Antibody Fv design against a Pseudoalteromonas phosphate ABC transporter substrate-binding protein

Target, the phosphate ABC transporter substrate-binding protein: MKIFKAIFFLTVLSSIVTTTSSAALSVVVNKNNTSELSEAQVKNIFMGKLGQFTDGTEAVPVLFEAGKGARTAFDDTVLQRNTSQVDAVWSKLIFTGRRSPPLQAKDASEVLKEISSNPKAIGYLESGDVTDSVRVLATF

Starting Fv, with VH and VL each numbered sequentially: VH: QVQLVQSGAEVKKPGASVKVSCKASGYTFTDATIHWVRQAPGQGLEWMGRIDPEDGDTKYAPRLQDRVTMTRDTSTSTVYMELSSLRSEDTAVYYCARFFFMSLDYWGQGTTVTVSS VL: DVVMTQSPLSLPVTLGQPASISCKSSQSLKHSNGWMFLNWFQQRPGQSPRRLIYEVSKRDSGVPDRFSGSGSGTDFTLKISRVEAEDVGVYYCMQALQELVTFGQGTRLEIK

The predicted pose of the binder on its target:
């Protein structure tokens, strides 16, 4: 196993090995959604600053409920905000009519169900919870 | 901890104005809107309006629109509600409340305003 | 305007018995994304309102599990499985659709 750190030969394996220190987070979309988004665009969608994919179709974010699933990890590491700050941003955007409410999920299976059935949905999971029912758009 | 602390009780005559303050603490003041709700004696809750502290944007209940003004001071994390041309029907407890995820999650202690001739 | 109608307006209950409060809205509270913005508040005598339930069925922090919310569309219910003396007060439903917040008339719960 240690010999597979891929120090010299495998750029792909070295990326894989270097990310095993903590659970990685995968941003997922419907398999029929072929959009590509930059890291900044992903963050902007989940902070309500961007409401659409690159083709102009609506992006519907799927958040875990506070304290559930990958919520705290995603907010802290990807959005660089605590969950109360993220929720305050969304509350204001929703109430002023600037964004539709994000969808809420209690666990990874609800995220997978929503993403696989909704072409507009964009969500996230711990990478170990990803199945082939969804497409991984980005990994953090 | 989130707190909303309101100014003290007021006694006013008909035709006067009243200005109630609500000081917020325990969160980033500009990240959430503040709503005002009043309750006449023995009556239910009546929404009056809200203010967005970030830009001062307001929305008022249509029944009160002509008489209510809401302002904020970001340097003191304080919102104000002013009700003019007071009538006896304006006798109520006035509450401020923080809006969070389409709900009013923290409420001030209330300010009693009595309008009597 | 979304009108919120509660029933009953007065609810005398024997200690330890269940209680149920209905809230009906004049319009569906279901947002296009499936989210519903129906809230329940408790106001004990002499106190500010306290949030009990948000998003139809989610209990706020510190709310006992004897309180439950349910419903969909226009019809919503708050249930107390076993009423305790501390539950005396007035209960309000509230909606926050499209920036215009409205409350139900309130239901006064009393121990008989």
């Amino acid at each position: 196993m240690k010999i597979f750190k891929a120090i010299f030969f495998l750029t792909v394996l070295s990326s894989i090995v270097t990310t095993t220190s903590s659970a990685a987070l995968s941003v997922v979309v419907n398999k029929n959604n072929t959009s590509e988004l930059s890291e900044a665009q992903v963050k902007n969608i989940f902070m309500g600053k961007l409401g659409q994919f690159t083709d102009g179709t609506e992006a519907v974010p799927v958040l875990f409920e506070a304290g559930k699933g990958a919520r705290t990890a995603f907010d802290d590491t990807v959005l660089q905000r605590n969950t109360s700050q993220v929720d305050a941003v969304w509350s204001k955007l929703i109430f002023t009519g600037r964004r539709s409410p994000p969808l809420q999920a209690k666990d990874a299976s609800e995220v997978l169900k929503e993403i696989s059935s909704n072409p507009k949905a964009i969500g996230y999971l711990e990478s170990g919870d990803v199945t082939d029912s969804v497409r991984v758009l980005a990994t953090f | 901890q989130v707190q909303l602390v309101q100014s003290g009780a007021e006694v006013k005559k008909p035709g006067a104005s009243v200005k109630v303050s609500c000081k917020a603490s325990g969160y980033t003041f500009t990240d959430a809107t503040i709503h005002w709700v009043r309750q006449a004696p023995g009556q239910g809750l009546e929404w009056m309006g809200r203010i967005d502290p970030e830009d001062g944007d307001t929305k008022y209940a249509p029944r009160l629109q002509d008489r209510v003004t809401m302002t904020r001071d970001t340097s003191t994390s304080t919102v104000y509600m002013e009700l003019s041309s007071l009538r006896s029907e304006d006798t109520a407890v006035y509450y401020c409340a923080r809006f969070f995820f389409m709900s009013l999650d923290y409420w001030g202690q209330g300010t009693t305003v009595t309008v009597s001739s | 305007d979304v009108v919120m109608t509660q029933s009953p307006l007065s609810l005398p209950v024997t200690l330890g018995q269940p209680a149920s409060i209905s809230c009906k809205s004049s319009q569906s509270l279901k947002h296009s994304n499936g989210w519903m913005f129906l809230n329940w508040f408790q106001q004990r005598p002499g106190q500010s309102p306290r949030r009990l339930i948000y998003e139809v069925s989610k209990r706020d922090s510190g709310v006992p599990d004897r309180f439950s919310g349910s419903g969909s569309g226009t019809d919503f219910t708050l249930k107390i499985s076993r009423v305790e003396a501390e539950d005396v007060g007035v209960y309000y439903c509230m909606q926050a659709l499209q920036e215009l917040v409205t409350f139900g008339q309130g239901t006064r719960l009393e121990i008989k």

All structures and outcomes here come from computation, and none has been measured.

Trial 1. The changes are VH F100K and M102Q in CDR-H3. The starting design, our first incumbent (the best design so far), has no reliable pose, so the partners of Phe100 and Met102 are unknown. The variant scores below it and is dropped. Its placement is also uncertain, leaving no contacts to explain the result.

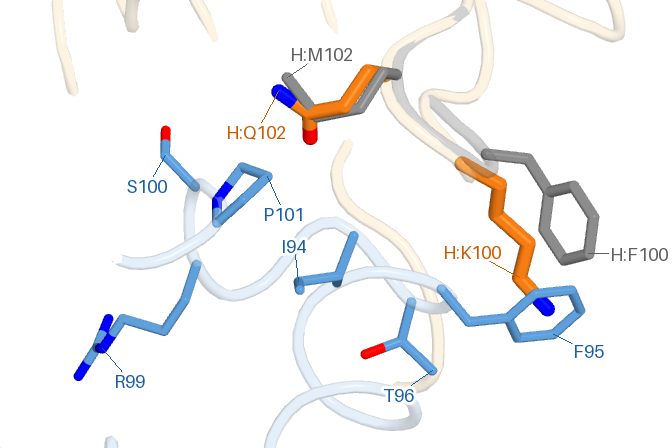
VH F100K and M102Q near target Ile94, Phe95 and Pro101, with old side chains gray, new ones orange and target residues blue. In every panel, a dashed line is a polar contact in that particular model; only those that persist from model to model count as bonds in the text.

Trial 2. VL K58S replaces a CDR-L2 lysine, whose contacts are likewise unknown, with a short neutral residue. The calculation disfavors it. No dependable pose emerges, so the cause stays open.

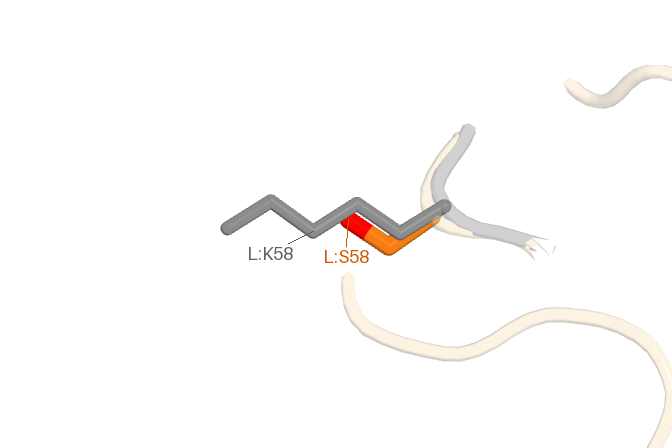
VL K58S, with no target residue near enough to draw.

Trial 3. VL A96W puts a large aromatic in CDR-L3, where Ala96 has no assignable partner. The variant scores about level with the incumbent and is not kept. Added bulk here leaves the Fv's placement unresolved.

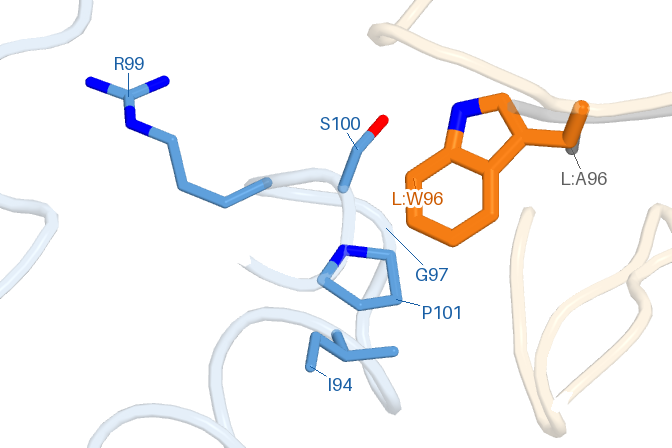
VL A96W near target Ile94, Gly97, Arg99 and Pro101.

Trial 4. VH D31F exchanges a CDR-H1 aspartate, again without known contacts, for an aromatic. The variant scores far above the start and becomes the incumbent. The Fv now has a defined pose, with Phe31 lying against target Ser84, Gln85 and Ala88. Small side chains on this helix probably leave room for a flat ring, whereas a carboxylate would be costly to strip of water.

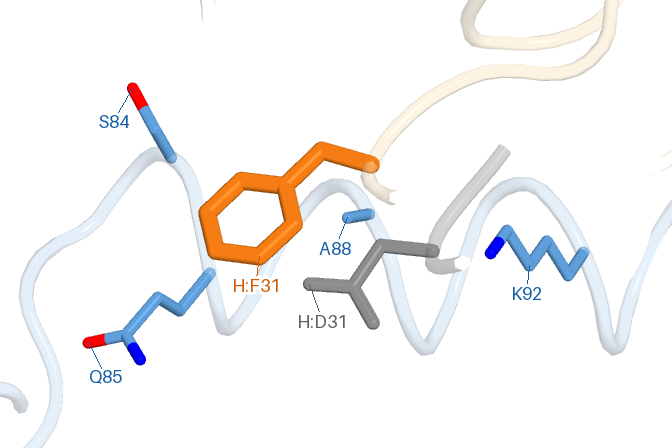
VH D31F beside target Ser84, Gln85, Ala88 and Lys92.

Trial 5. VL N33P alters a CDR-L1 asparagine that hydrogen-bonds to the backbone of target Pro101 and rests on Leu103. The change is predicted to weaken binding. Proline makes no lasting contact, and the Fv sits differently. A likely reason is that proline cannot donate the hydrogen bond and also constrains the loop.

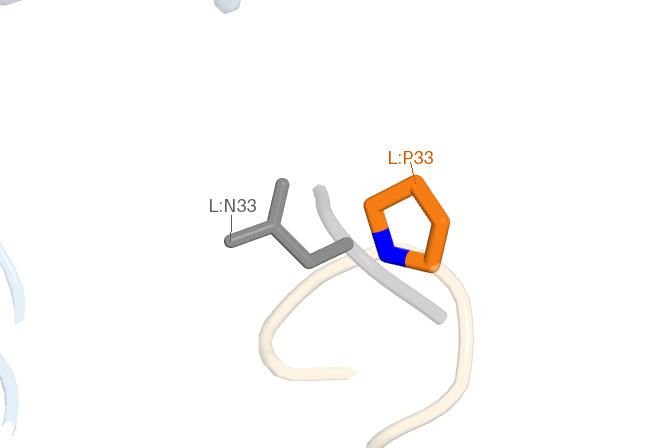
VL N33P, with no target residue within drawing range.

Trial 6. VH F101H is paired with VL H31V. In CDR-H3, Phe101 touches target Asp87, Trp90, Ser91 and Ile94, and its backbone hydrogen-bonds to Ser91; in CDR-L1, His31 leans on target Pro101. This is a much poorer predicted binder. In a different pose, VH His101 meets only target Phe95, through packing and a backbone hydrogen bond, and VL Val31 has no stable partner. The more polar histidine may suit the Trp90 and Ile94 surface poorly, but either change could be responsible.

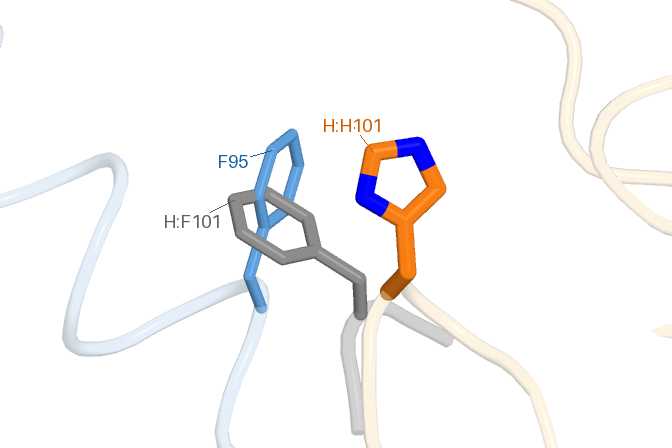
VH F101H with target Phe95.

Trial 7. The changes are VH D52G and VL W35F. Asp52 in CDR-H2 packs against target Lys92 and forms a salt bridge with it. Trp35 in CDR-L1 covers target Pro101 and Gln104 and hydrogen-bonds to the Pro102 backbone. The calculation strongly disfavors the pair. The Fv can no longer be placed reliably, perhaps because it loses a charge partner and a hydrogen-bond donor at once.

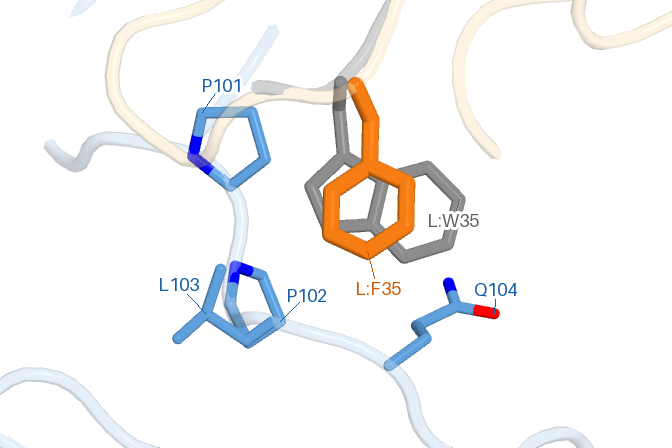
VL W35F with target Pro101, Pro102, Leu103 and Gln104.

Trial 8. VH A32H and M102L come together. Ala32 in CDR-H1 grazes target Lys92, while Met102 in CDR-H3 sits against target Ile94 and Phe95. The result is a better predicted binder, and both changes pass into the incumbent. His32 and Leu102 keep the same partners, although VH Phe100 leaves target Ala88. Leucine, being less flexible, may fit the hydrophobic patch at lower cost, but the contacts neither explain the gain nor assign it to one change.

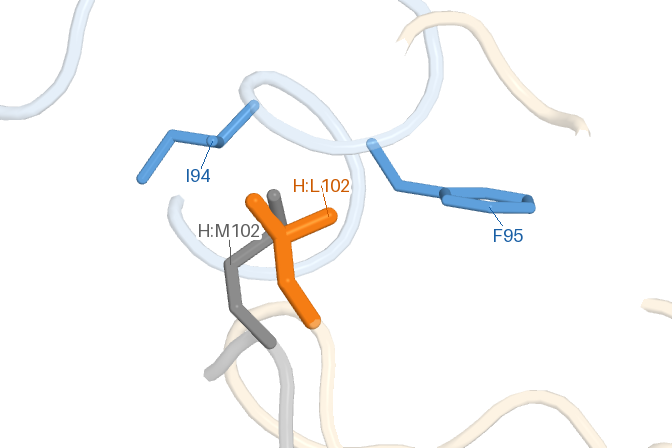
VH M102L beside target Ile94 and Phe95.

Trial 9. VH F31D restores aspartate where the ring meets target Ser84, Gln85 and Ala88. Binding is predicted to weaken greatly. Asp31 only brushes target Arg98. Packing is also lost between VH Asp52 and target Lys92, VH Phe100 and target Ser91, and VL Ala96 and target Phe95. This isolated reversal suggests that the ring helps seat the whole Fv.

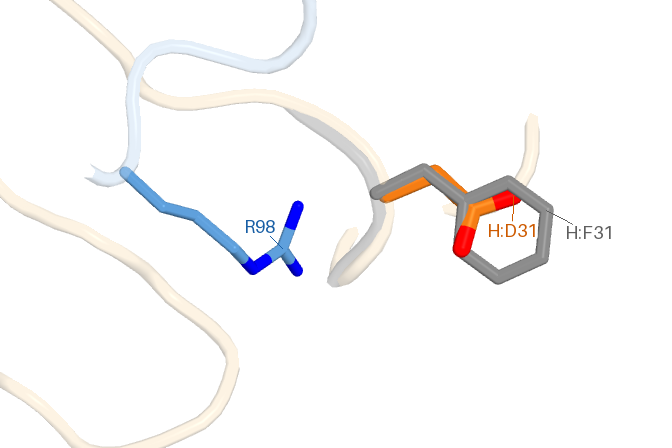
VH F31D with target Arg98.

Trial 10. VH F31D is combined with VH F101N, replacing the ring on target Ser84, Gln85 and Ala88 and the ring on Asp87, Trp90, Ser91 and Ile94. The variant scores far below the incumbent. In its altered pose, Asp31 skims target Thr96 and Arg98, and Asn101 makes a backbone hydrogen bond with target Phe95. Since F31D alone causes a large drop, the cost of F101N cannot be read here.

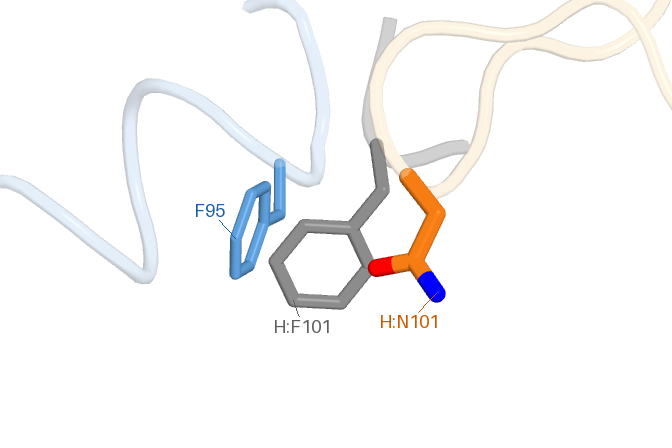
VH F101N with target Phe95.

Trial 11. VL W35R replaces the tryptophan that lies on target Pro101 and Gln104 and bonds to the Pro102 backbone. Predicted binding is essentially unchanged, and the incumbent stays. Arg35 finds no steady partner and the pose shifts. VH Thr28 gains a hydrogen bond to target Gln85, VH Phe31 trades target Ser84 and Ala88 for Arg81 and Val89, and VH Phe100 leaves target Ser91. The gains may offset the losses.

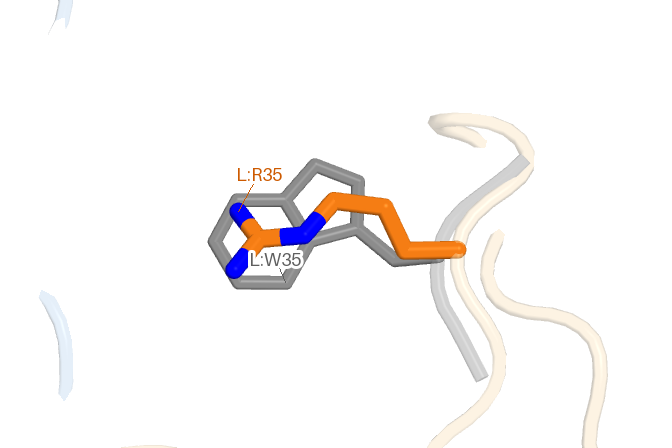
VL W35R, with no target residue close enough to show.

Trial 12. VH R50F in CDR-H2 and VH F99W in CDR-H3 alter two residues that press on target Phe95. Together they make a far poorer predicted binder. Both new rings still reach Phe95, Trp99 hydrogen-bonds to target Ser91, and VL gains some packing. However, VH Phe31 loses target Ala88, VH Phe100 loses Ser91, and VL Ser32 loses its hydrogen bond to target Ser100. Bulkier rings around Phe95 may displace their neighbors, so new contacts need not mean a better fit.

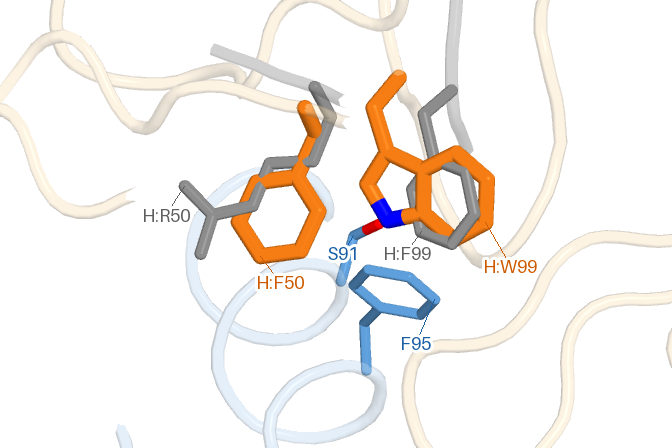
VH R50F and F99W with target Ser91 and Phe95.

Trial 13. The changes are VL F37I and E99Y. Phe37 in CDR-L1 touches target Pro101; Glu99 in CDR-L3 lies along target Phe95 and Thr96, with a backbone hydrogen bond to Phe95. The pair is heavily disfavored by the calculation. Ile37 has no stable contact, and Tyr99 scarcely reaches Phe95. VL Trp35 gains target Ile94 but lets go of Pro102 and Gln104, and VL Ser32 loses its bond to target Ser100. One or both changes probably disturb how VL meets the target loop.

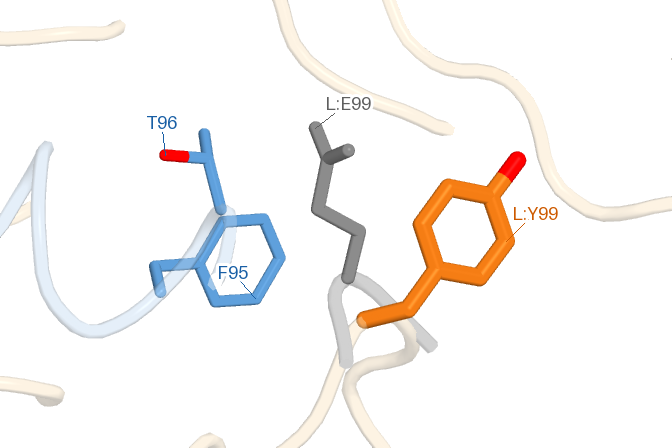
VL E99Y beside target Phe95 and Thr96.

Trial 14. VH T33S accompanies VL W35R. Thr33 in CDR-H1 has no persistent contact, while Trp35 holds target Pro101, Gln104 and the Pro102 backbone. The variant scores above the incumbent and replaces it. Ser33 also lacks a steady partner, but Arg35 keeps the tryptophan's contacts, and both it and VL Lys58 gain hydrogen bonds to target Gln104. VH Asp52 loses its packing on target Lys92, though not the salt bridge, and VL Ser32 loses its bond to target Ser100. Because W35R alone is neutral, the smaller serine may indirectly let arginine engage, although T33S is never tested alone.

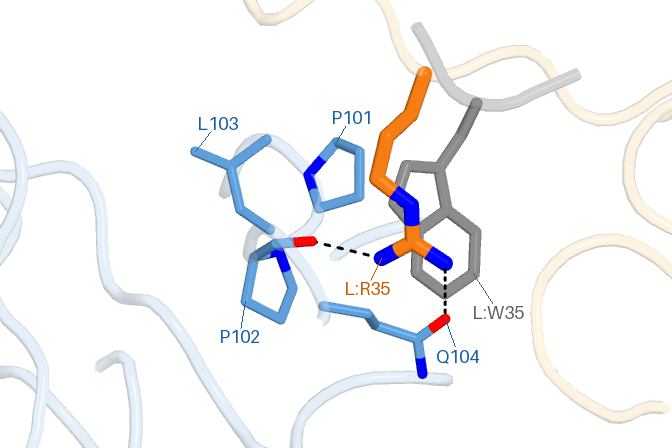
VL W35R with target Pro101, Pro102, Leu103 and Gln104.

The best design carries VH D31F, A32H, T33S and M102L with VL W35R, scores far above the start, and has a confidently predicted interface: VH: QVQLVQSGAEVKKPGASVKVSCKASGYTFTFHSIHWVRQAPGQGLEWMGRIDPEDGDTKYAPRLQDRVTMTRDTSTSTVYMELSSLRSEDTAVYYCARFFFLSLDYWGQGTTVTVSS VL: DVVMTQSPLSLPVTLGQPASISCKSSQSLKHSNGRMFLNWFQQRPGQSPRRLIYEVSKRDSGVPDRFSGSGSGTDFTLKISRVEAEDVGVYYCMQALQELVTFGQGTRLEIK

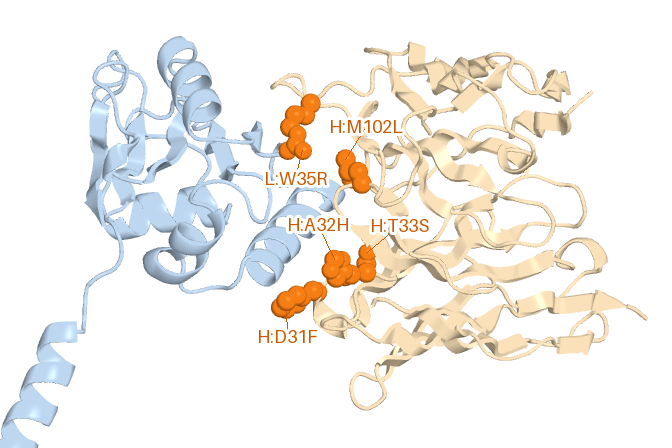
The whole complex, with the target pale blue, the Fv pale orange and side chains that differ from the start as orange spheres.

The predictions favor hydrophobic coverage of the target's helical stretch from Ser84 to Thr96. The clearest preference is phenylalanine over aspartate at VH 31. The modelled interface also uses aromatic VH Phe100 and Phe101 along the helix, VH Leu102 on target Ile94 and Phe95, and a surround for Phe95 made of VH His35, Arg50 and Phe99 with VL Ala96 and Glu99. Acidic VH Asp52 and Glu54 pair with target Lys92.

From target Pro101 to Gln104, the calculation favors rings at VL 31 and 37 and hydrogen-bond donors at VL 33, 35 and 58, with VL Arg35 helping only alongside VH Ser33. It disfavors proline at VL 33. Judged only from paired changes, it also argues against polar residues at VH 101, removing the acid at VH 52, and crowding target Phe95 with bulkier aromatics.